Biochemist: The target is a TIR domain-containing protein from Cyanobacteriota.

Target sequence: MKFDVFLCHNTEDKPLVKEIGEHLIDKRIIPWLDVWELRPGTSWQDTLEKQLKNIKSAAIFVGQSGIGPWQKVEIKGFILQFMERKLPVIPVILRNCAETPKIPPLLKDNIWVDFRDKDSDPMERLIWGIKGIRPPQLAPYLLH

Starting binder: QDFDFEFYKAALRRLARDVDDPELLEEIRRAYNEAAEGSESSAEAVRRLLPMLAKIIEYLREKEAERQQ

Modelled complex:
């Protein structure tokens, strides 16, 4: 596989997402940064499906405007394919996000990362989510 | 504009700083120049760089694993 994580974001959040992407590179994680190039007459489902076999996980960034246009059918289909393959899908709250993040309903039970909470070490949590599935310290916390 | 070629260029240079194999460094230099000169779009340029990025990451992972053994 060529990409460790797809960085799903809206255009206005790109500077913050690039900063995170640089840290991922330092940890030997290859991110996919930018949107798929879709041409008129090309099926978006076929294009996404061809790239999915080259992508190991997804990070869904939630900034000031939520996930923006990624709330459309394209993002839902993308998320569902990752979930079917049991690949990590990680909601990531950006530091410019408003008090109530708009996390997609399909991801409500996923482990998520909050860059507004520096005490949680959000970069390490993101890396753990990309490479691993189990955050033992988080599961007991959520039950209480 | 659709692809951030500058991001992946910077990623390549960033990873290269940790490479100490002169033959690999020369391969990196050639791949960087070929992507910049031979590409018609940012997407094509990134696709030319991706094999080299993967190769560098694999090299670095091997070196890091050897240190921990």
């Amino acid at each position: 596989m060529k990409f460790d994580v797809f960085l799903c974001h809206n255009t206005e959040d790109k500077p913050l997402v690039k900063e995170i992407g640089e840290h991922l590179i330092d940890k030997r994680i290859i991110p996919w940064l930018d949107v798929w190039e879709l041409r008129p007459g090309t099926s978006w489902q076929d294009t996404l499906e061809k790239q999915l076999k080259n992508i190991k996980s997804a990070a869904i960034f939630v900034g000031q405007s939520g996930i923006g246009p990624w709330q459309k059918v394209e993002i839902k289909g993308f998320i569902l394919q990752f979930m079917e393959r049991k690949l990590p899908v990680i909601p990531v709250i950006l530091r410019n996000c408003a008090e109530t993040p708009k996390i997609p309903p399909l991801l409500k039970d996923n482990i998520w990362v909050d860059f507004r909470d520096k005490d949680s070490d959000p970069m390490e949590r993101l890396i753990w989510g990309i490479k691993g599935i189990r955050p033992p310290q988080l599961a007991p916390y959520l039950l209480h | 504009q659709d692809f951030d070629f500058e991001f992946y260029k910077a990623a390549l240079r960033r990873l290269a700083r940790d490479v100490d194999d002169p033959e690999l460094l020369e391969e990196i230099r050639r791949a960087y120049n070929e992507a910049a000169e031979g590409s018609e779009s940012s997407a094509e340029a990134v696709r030319r760089l991706l094999p080299m990025l993967a190769k560098i990451i694999e090299y670095l992972r091997e070196k890091e694993a050897e240190r921990q053994q």

Structural biologist: All structures and binding outcomes here are computed predictions, not measurements.

Biochemist: What does R14M+D18W+L60A do to the binder?

Structural biologist: Binder Arg14 and Asp18 form salt bridges with target Asp26 and Arg28 respectively, and binder Leu60 rests against Arg28. Predicted affinity falls sharply. No reliable pose emerges, plausibly because both bridges disappear.

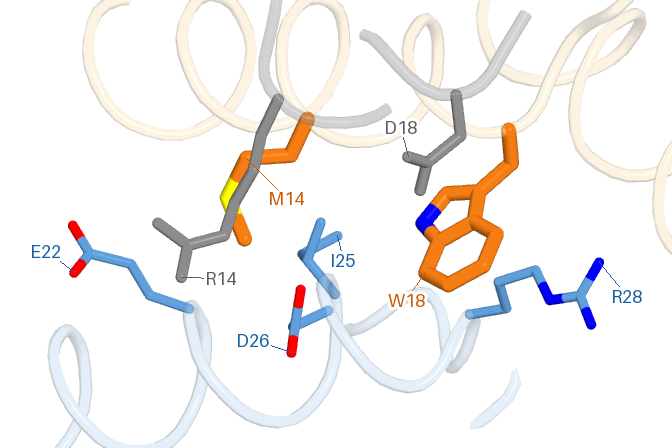
R14M+D18W near target Asp26 and Arg28, with old side chains gray, new ones orange and target residues blue. Only one of the repeated predictions is pictured each time, with dashes for its possible hydrogen bonds; the description keeps to bonds found in a majority of the models.

Biochemist: And F3I+Y8K+R61D?

Structural biologist: Binder Phe3 touches target Trp32, while Tyr8 hydrogen-bonds to the target backbone at Pro31 and Leu33, and Arg61 at Arg28. Predicted binding is far weaker. The pose becomes uncertain, perhaps for lack of those backbone anchors.

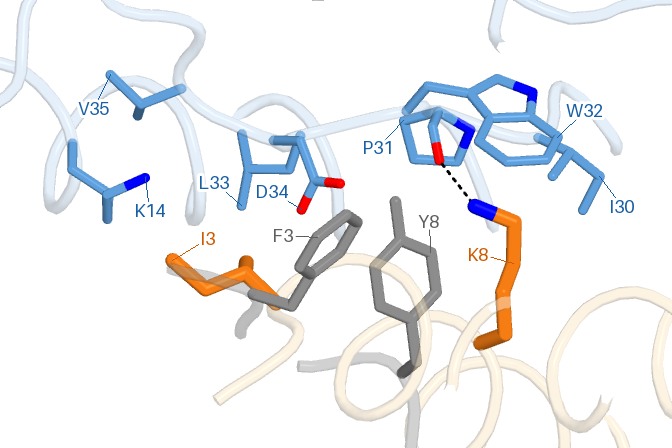
F3I+Y8K near target Pro31, Trp32 and Leu33.

Biochemist: What about D2E+D4E+Y8M?

Structural biologist: Besides Tyr8, this replaces binder Asp2, which grazes target Asp34, and binder Asp4, which pairs with target Lys18. The modelled interaction gets weaker. The binder shifts, its Glu4 pairing with target Lys14 and its Met8 finding no steady partner, so losing the tyrosine may be responsible.

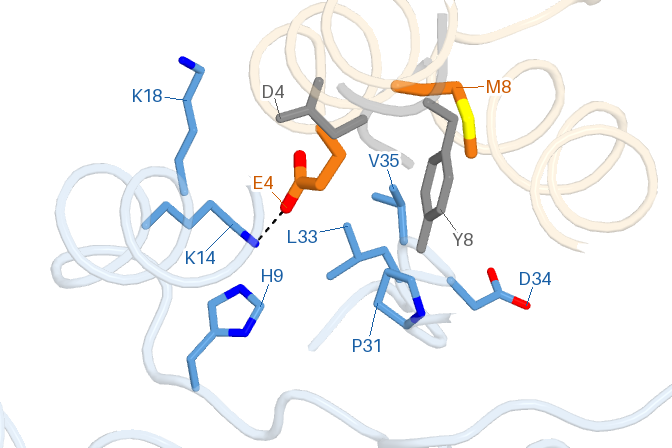
D4E+Y8M near target Lys14, Lys18 and Leu33.

Biochemist: How does D4Y+I57L+L60K+E64Q fare?

Structural biologist: Binder Asp4 pairs with target Lys18, while Ile57, Leu60 and Glu64 surround target Arg28. Predicted affinity drops steeply, leaving no dependable pose. Removing two acids and putting lysine beside that arginine probably spoils the charge match.

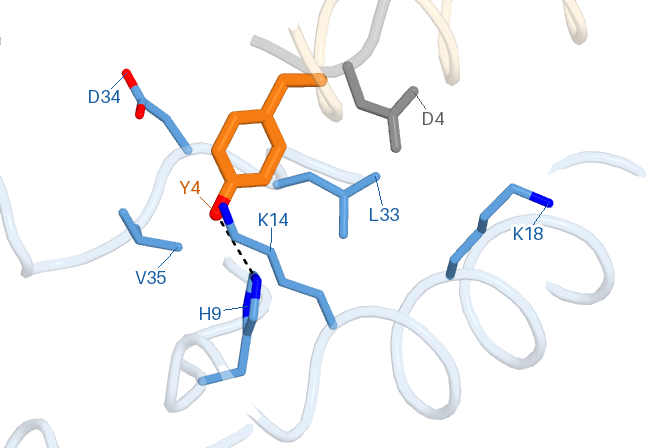
D4Y near target Lys18 and Asp34.

Biochemist: And Y8I+A54V+R61K?

Structural biologist: Binder Tyr8 and Arg61 bond to the target backbone, and Ala54 brushes target Ile30. This is predicted to impair binding. In a shifted pose, the new side chains touch target Leu33, Ile30 and Arg28 respectively, but packing apparently cannot replace the hydrogen bonds.

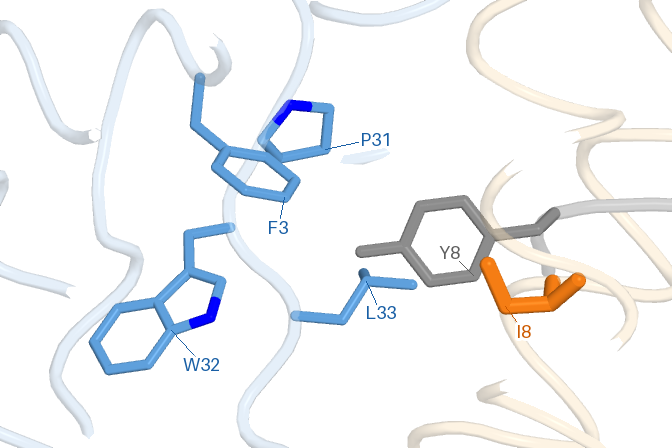
Y8I near target Pro31 and Leu33.

Biochemist: What happens with R14Q+D18F+I57R?

Structural biologist: Binder Arg14 bridges to target Asp26, while Asp18 and Ile57 engage target Arg28. Predicted binding is much weaker. Placement is unreliable, but lost bridges and repulsion between arginines are plausible causes.

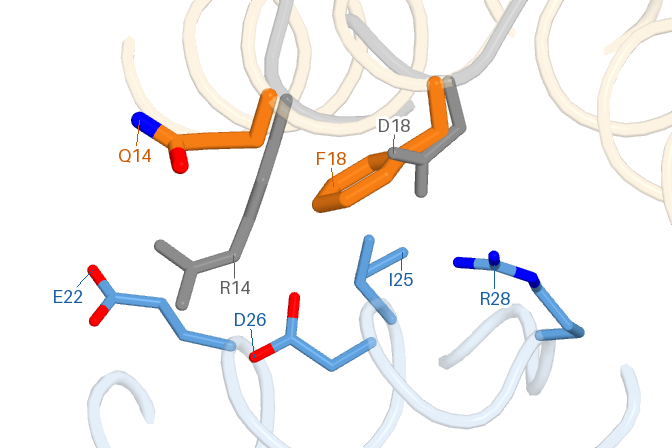
R14Q+D18F overlaid on the incumbent's pose, near target Asp26 and Arg28.

Biochemist: And D4E+K55R+I57T?

Structural biologist: Binder Asp4 contacts target Lys18, Leu33 and Asp34; binder Lys55 has no steady partner, and Ile57 touches target Arg28 and Ile30. Predicted affinity rises, making this the incumbent. Binder Thr57 keeps both contacts, Glu4 hydrogen-bonds to target Val35's backbone, and Phe3 trades target Trp32 for Lys14, Lys18 and Leu33. The longer acid may encourage this repacking, though it isn't isolated and also appeared in a losing variant lacking Tyr8.

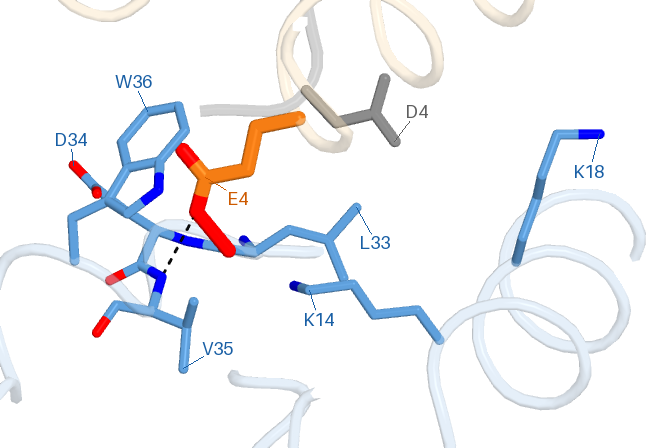
D4E near target Leu33, Asp34 and Val35.

Biochemist: From there, what does F3Y+F7Y+R14V+L15F do?

Structural biologist: Both binder phenylalanines touch target Leu33, Leu15 meets target Ile25, and Arg14 pairs with target Asp26. The modelled interaction gets far weaker, with no convincing pose. Burying new hydroxyls, crowding and losing the bridge could each contribute.

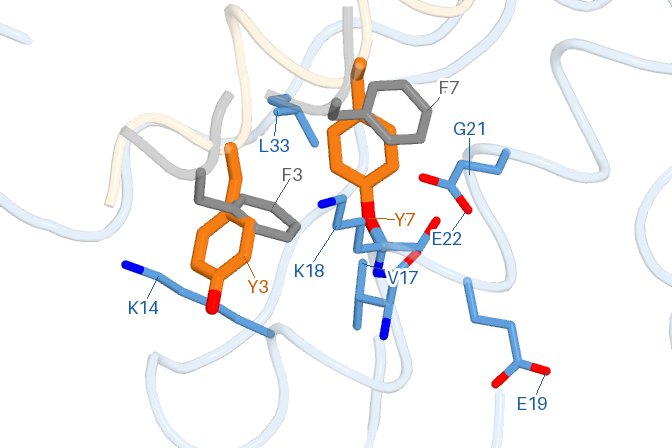
F3Y+F7Y near target Lys18, Gly21 and Leu33.

Biochemist: And D18N+L60Q+R61Y+E64R?

Structural biologist: All four original residues contact target Arg28, and binder Arg61 now also bridges to target Asp4. Predicted affinity plunges. The pose is unresolved, probably because Arg28 loses its acidic partners and faces a like charge.

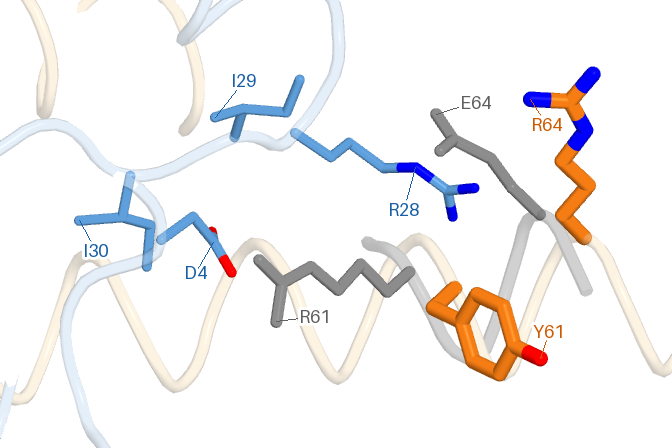
R61Y+E64R near target Asp4 and Arg28.

Biochemist: How about F3I+Y8Q+D18T+E64I?

Structural biologist: The binder's two rings engage target Leu33 and its surroundings, and both acids pair with target Arg28. This is predicted to impair binding severely. No clear arrangement survives, perhaps because two patches lose partners together.

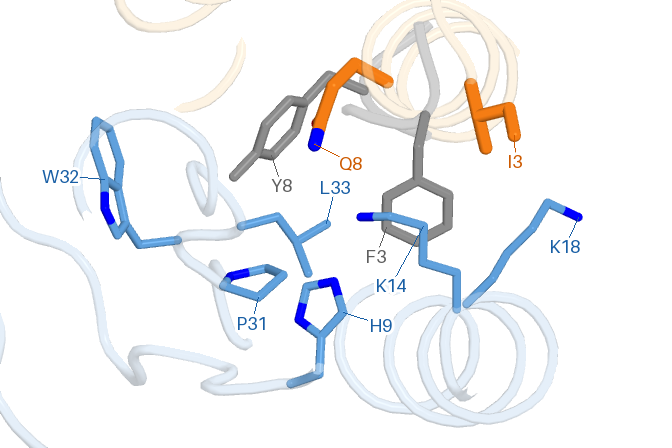
F3I+Y8Q overlaid on the incumbent's pose, near target Lys18, Pro31 and Leu33.

Biochemist: And E4Q+A43I+A54K+R61S?

Structural biologist: Binder Glu4, Ala54 and Arg61 contact target Val35, Met1 and Asp4 respectively; binder Ala43 lacks a partner. Predicted binding is much weaker. Binder Gln4 bonds to target Leu33's backbone instead, Ile43 stays unengaged, and Lys54 and Ser61 only skim the target. Serine seems too short to replace arginine's polar contacts.

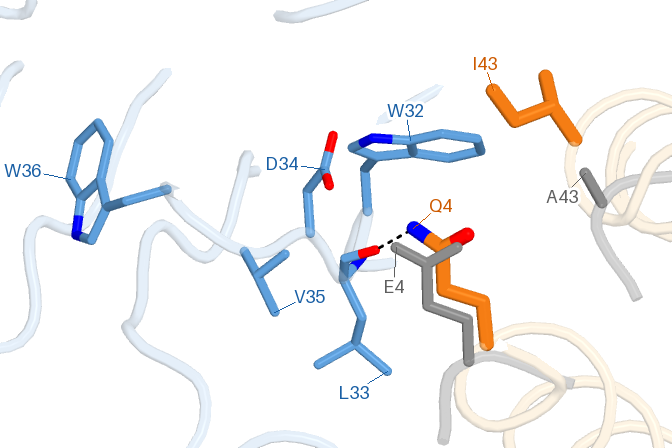
E4Q+A43I with target Leu33, Asp34 and Val35.

Biochemist: What comes of A11I+R14K+L53K+R61V?

Structural biologist: Binder Ala11 sits against target Ile25, Leu53 grazes target Ile30, and the arginines bridge to target Asp26 and Asp4. Predicted affinity falls heavily. Without a trustworthy pose, crowding at Ile25 and lost arginine contacts remain guesses.

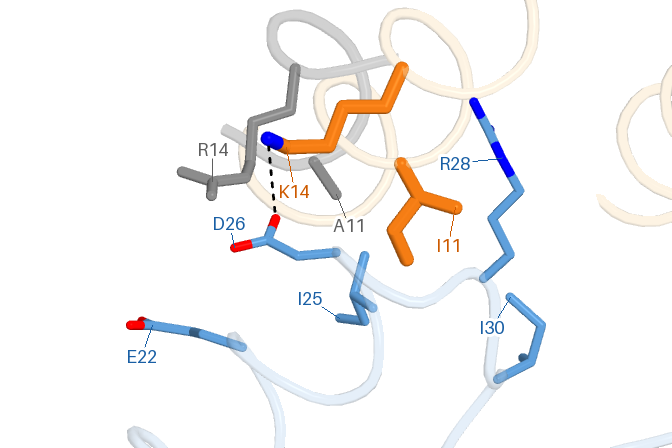
A11I+R14K near target Ile25 and Asp26.

Biochemist: And D2E+E4D+A10S+R67E?

Structural biologist: Of these, only binder Glu4 makes steady contact, along target Leu33 to Val35. The modelled interaction weakens. Binder Asp4 bridges to target Lys14 and Lys18, but binder Phe3 loses its packing, suggesting the ring's contacts outweigh those bridges.

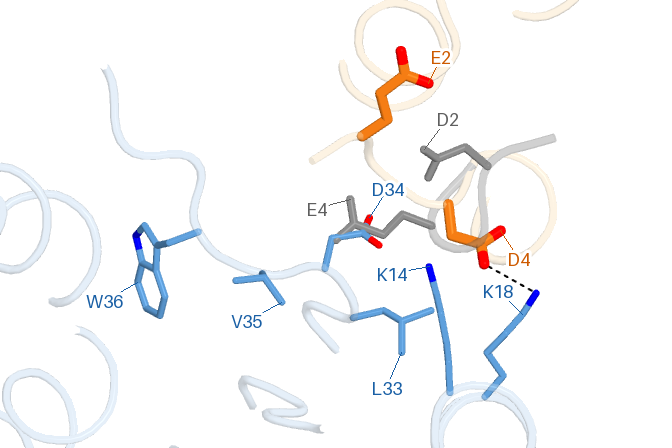
D2E+E4D near target Lys14, Lys18 and Asp34.

Biochemist: What about A11D+A43V+A54L+T57E?

Structural biologist: Binder Ala11, Ala54 and Thr57 touch target Ile25, Met1 and Ile30 respectively, while binder Ala43 is unengaged. Predicted binding becomes far weaker. The pose is doubtful, and placing acids against isoleucines is probably costly.

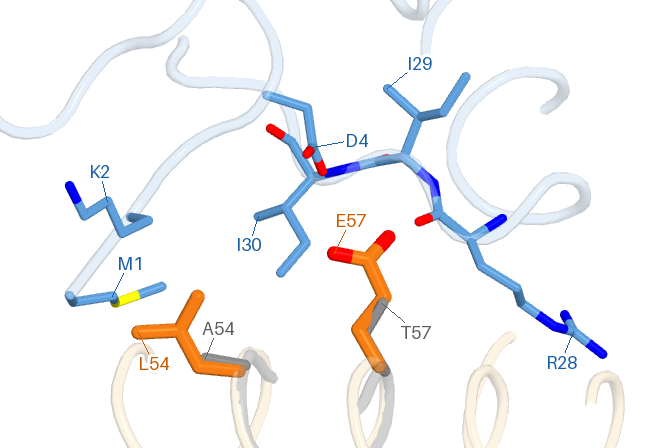
A54L+T57E overlaid on the incumbent's pose, near target Met1, Arg28 and Ile30.

Biochemist: And D2E+F5M+A54E+E64D?

Structural biologist: Binder Asp2 and Phe5 lack steady contacts, Ala54 touches target Met1, and Glu64 pairs with target Arg28. This variant is predicted to improve binding and becomes the incumbent. Binder Glu54 and Asp64 keep those partners, Glu2 and Met5 gain none, and Leu15 leaves target Arg28. The contacts don't explain the gain.

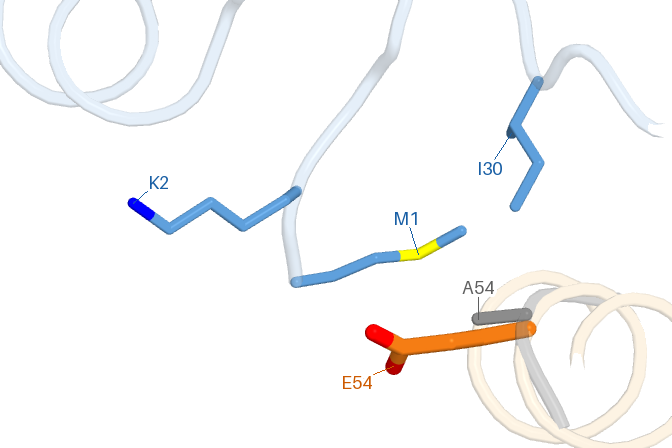
A54E near target Met1, Lys2 and Ile30.

Biochemist: How does L15I+E54D+R61F+D64E compare?

Structural biologist: Binder Leu15 touches target Ile25, Glu54 meets target Met1, and Arg61 and Asp64 hold target Arg28. Predicted affinity falls sharply, with no settled pose. R61F, the least conservative replacement, is the likeliest cause, since phenylalanine cannot bridge to target Asp4.

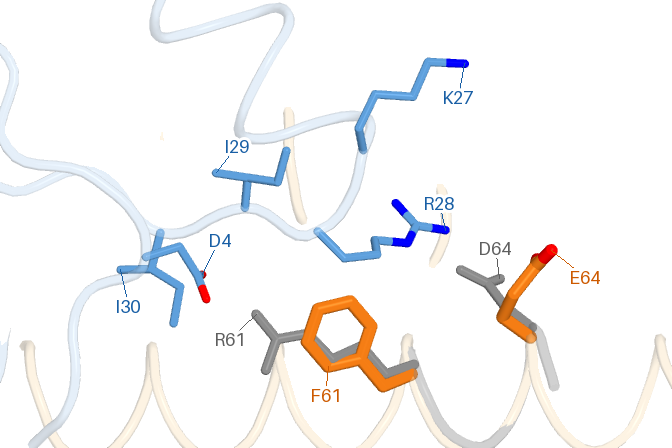
R61F+D64E overlaid on the incumbent's pose, near target Asp4 and Arg28.

Biochemist: And Q1V+F7Y+L50G+E54Q?

Structural biologist: Binder Gln1 is unengaged, Phe7 covers the patch around target Gly21 and Pro31, and binder Leu50 and Glu54 touch target Met1. The modelled interaction gets much weaker. Binder Tyr7 gains target Lys18 but loses Gly21, Glu22 and Pro31, while binder Gly50 and Gln54 scarcely reach the target. Reduced packing probably contributes, and glycine may loosen the helix.

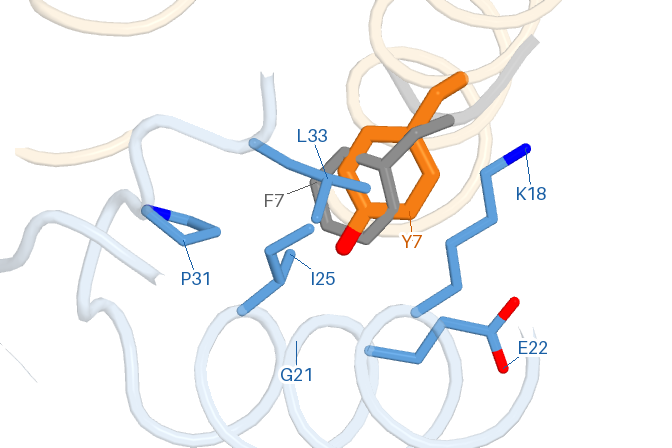
F7Y near target Lys18, Gly21 and Pro31.

Biochemist: What does Y8F+L15M+L50R+R61Y do?

Structural biologist: Binder Tyr8 and Arg61 bond to the target backbone, Leu15 touches target Ile25, and Leu50 meets target Met1 and Phe3. Predicted binding is far weaker. No credible pose remains, possibly reflecting lost hydrogen bonds and a charge on a nonpolar patch.

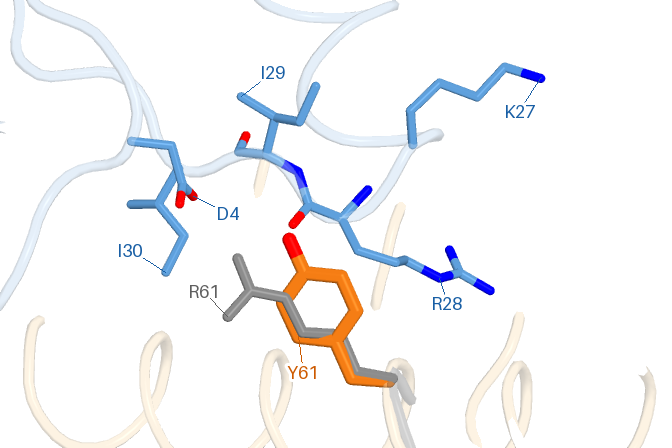
R61Y overlaid on the incumbent's pose, near target Asp4 and Arg28.

Biochemist: Which design comes out best?

Structural biologist: The one carrying D4E+K55R+I57T and D2E+F5M+A54E+E64D, with a confidently modelled interface and far stronger predicted binding than the start.

Its sequence: QEFEMEFYKAALRRLARDVDDPELLEEIRRAYNEAAEGSESSAEAVRRLLPMLERITEYLREKDAERQQ

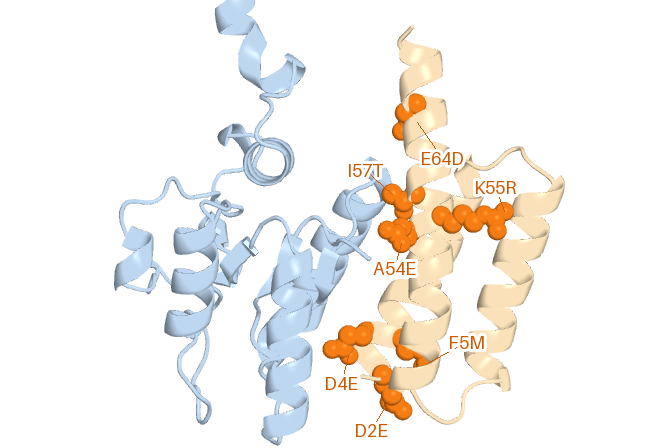
The final complex, with target pale blue, binder pale orange and side chains changed from the start as orange spheres.

Biochemist: So what does this target want?

Structural biologist: On the binder's first helix, the predictions favor Phe3 and Phe7 against target Leu33, Glu4 alongside, Tyr8 bonding to the target backbone, and small Ala11 and nonpolar Leu15 against target Ile25. On the third helix, they favor Leu50 over target Met1 and Phe3, and uncharged Thr57 and Leu60 beside target Arg28.

They also favor matched charges: binder Arg14 and Arg61 opposite target Asp26 and Asp4, and binder Asp18 and Asp64 around target Arg28. Replacements always come in groups here, so individual roles are inferred, but the predictions argue against removing these bridges, losing the tyrosine's hydrogen bond, or putting charge against target Ile25 and Phe3.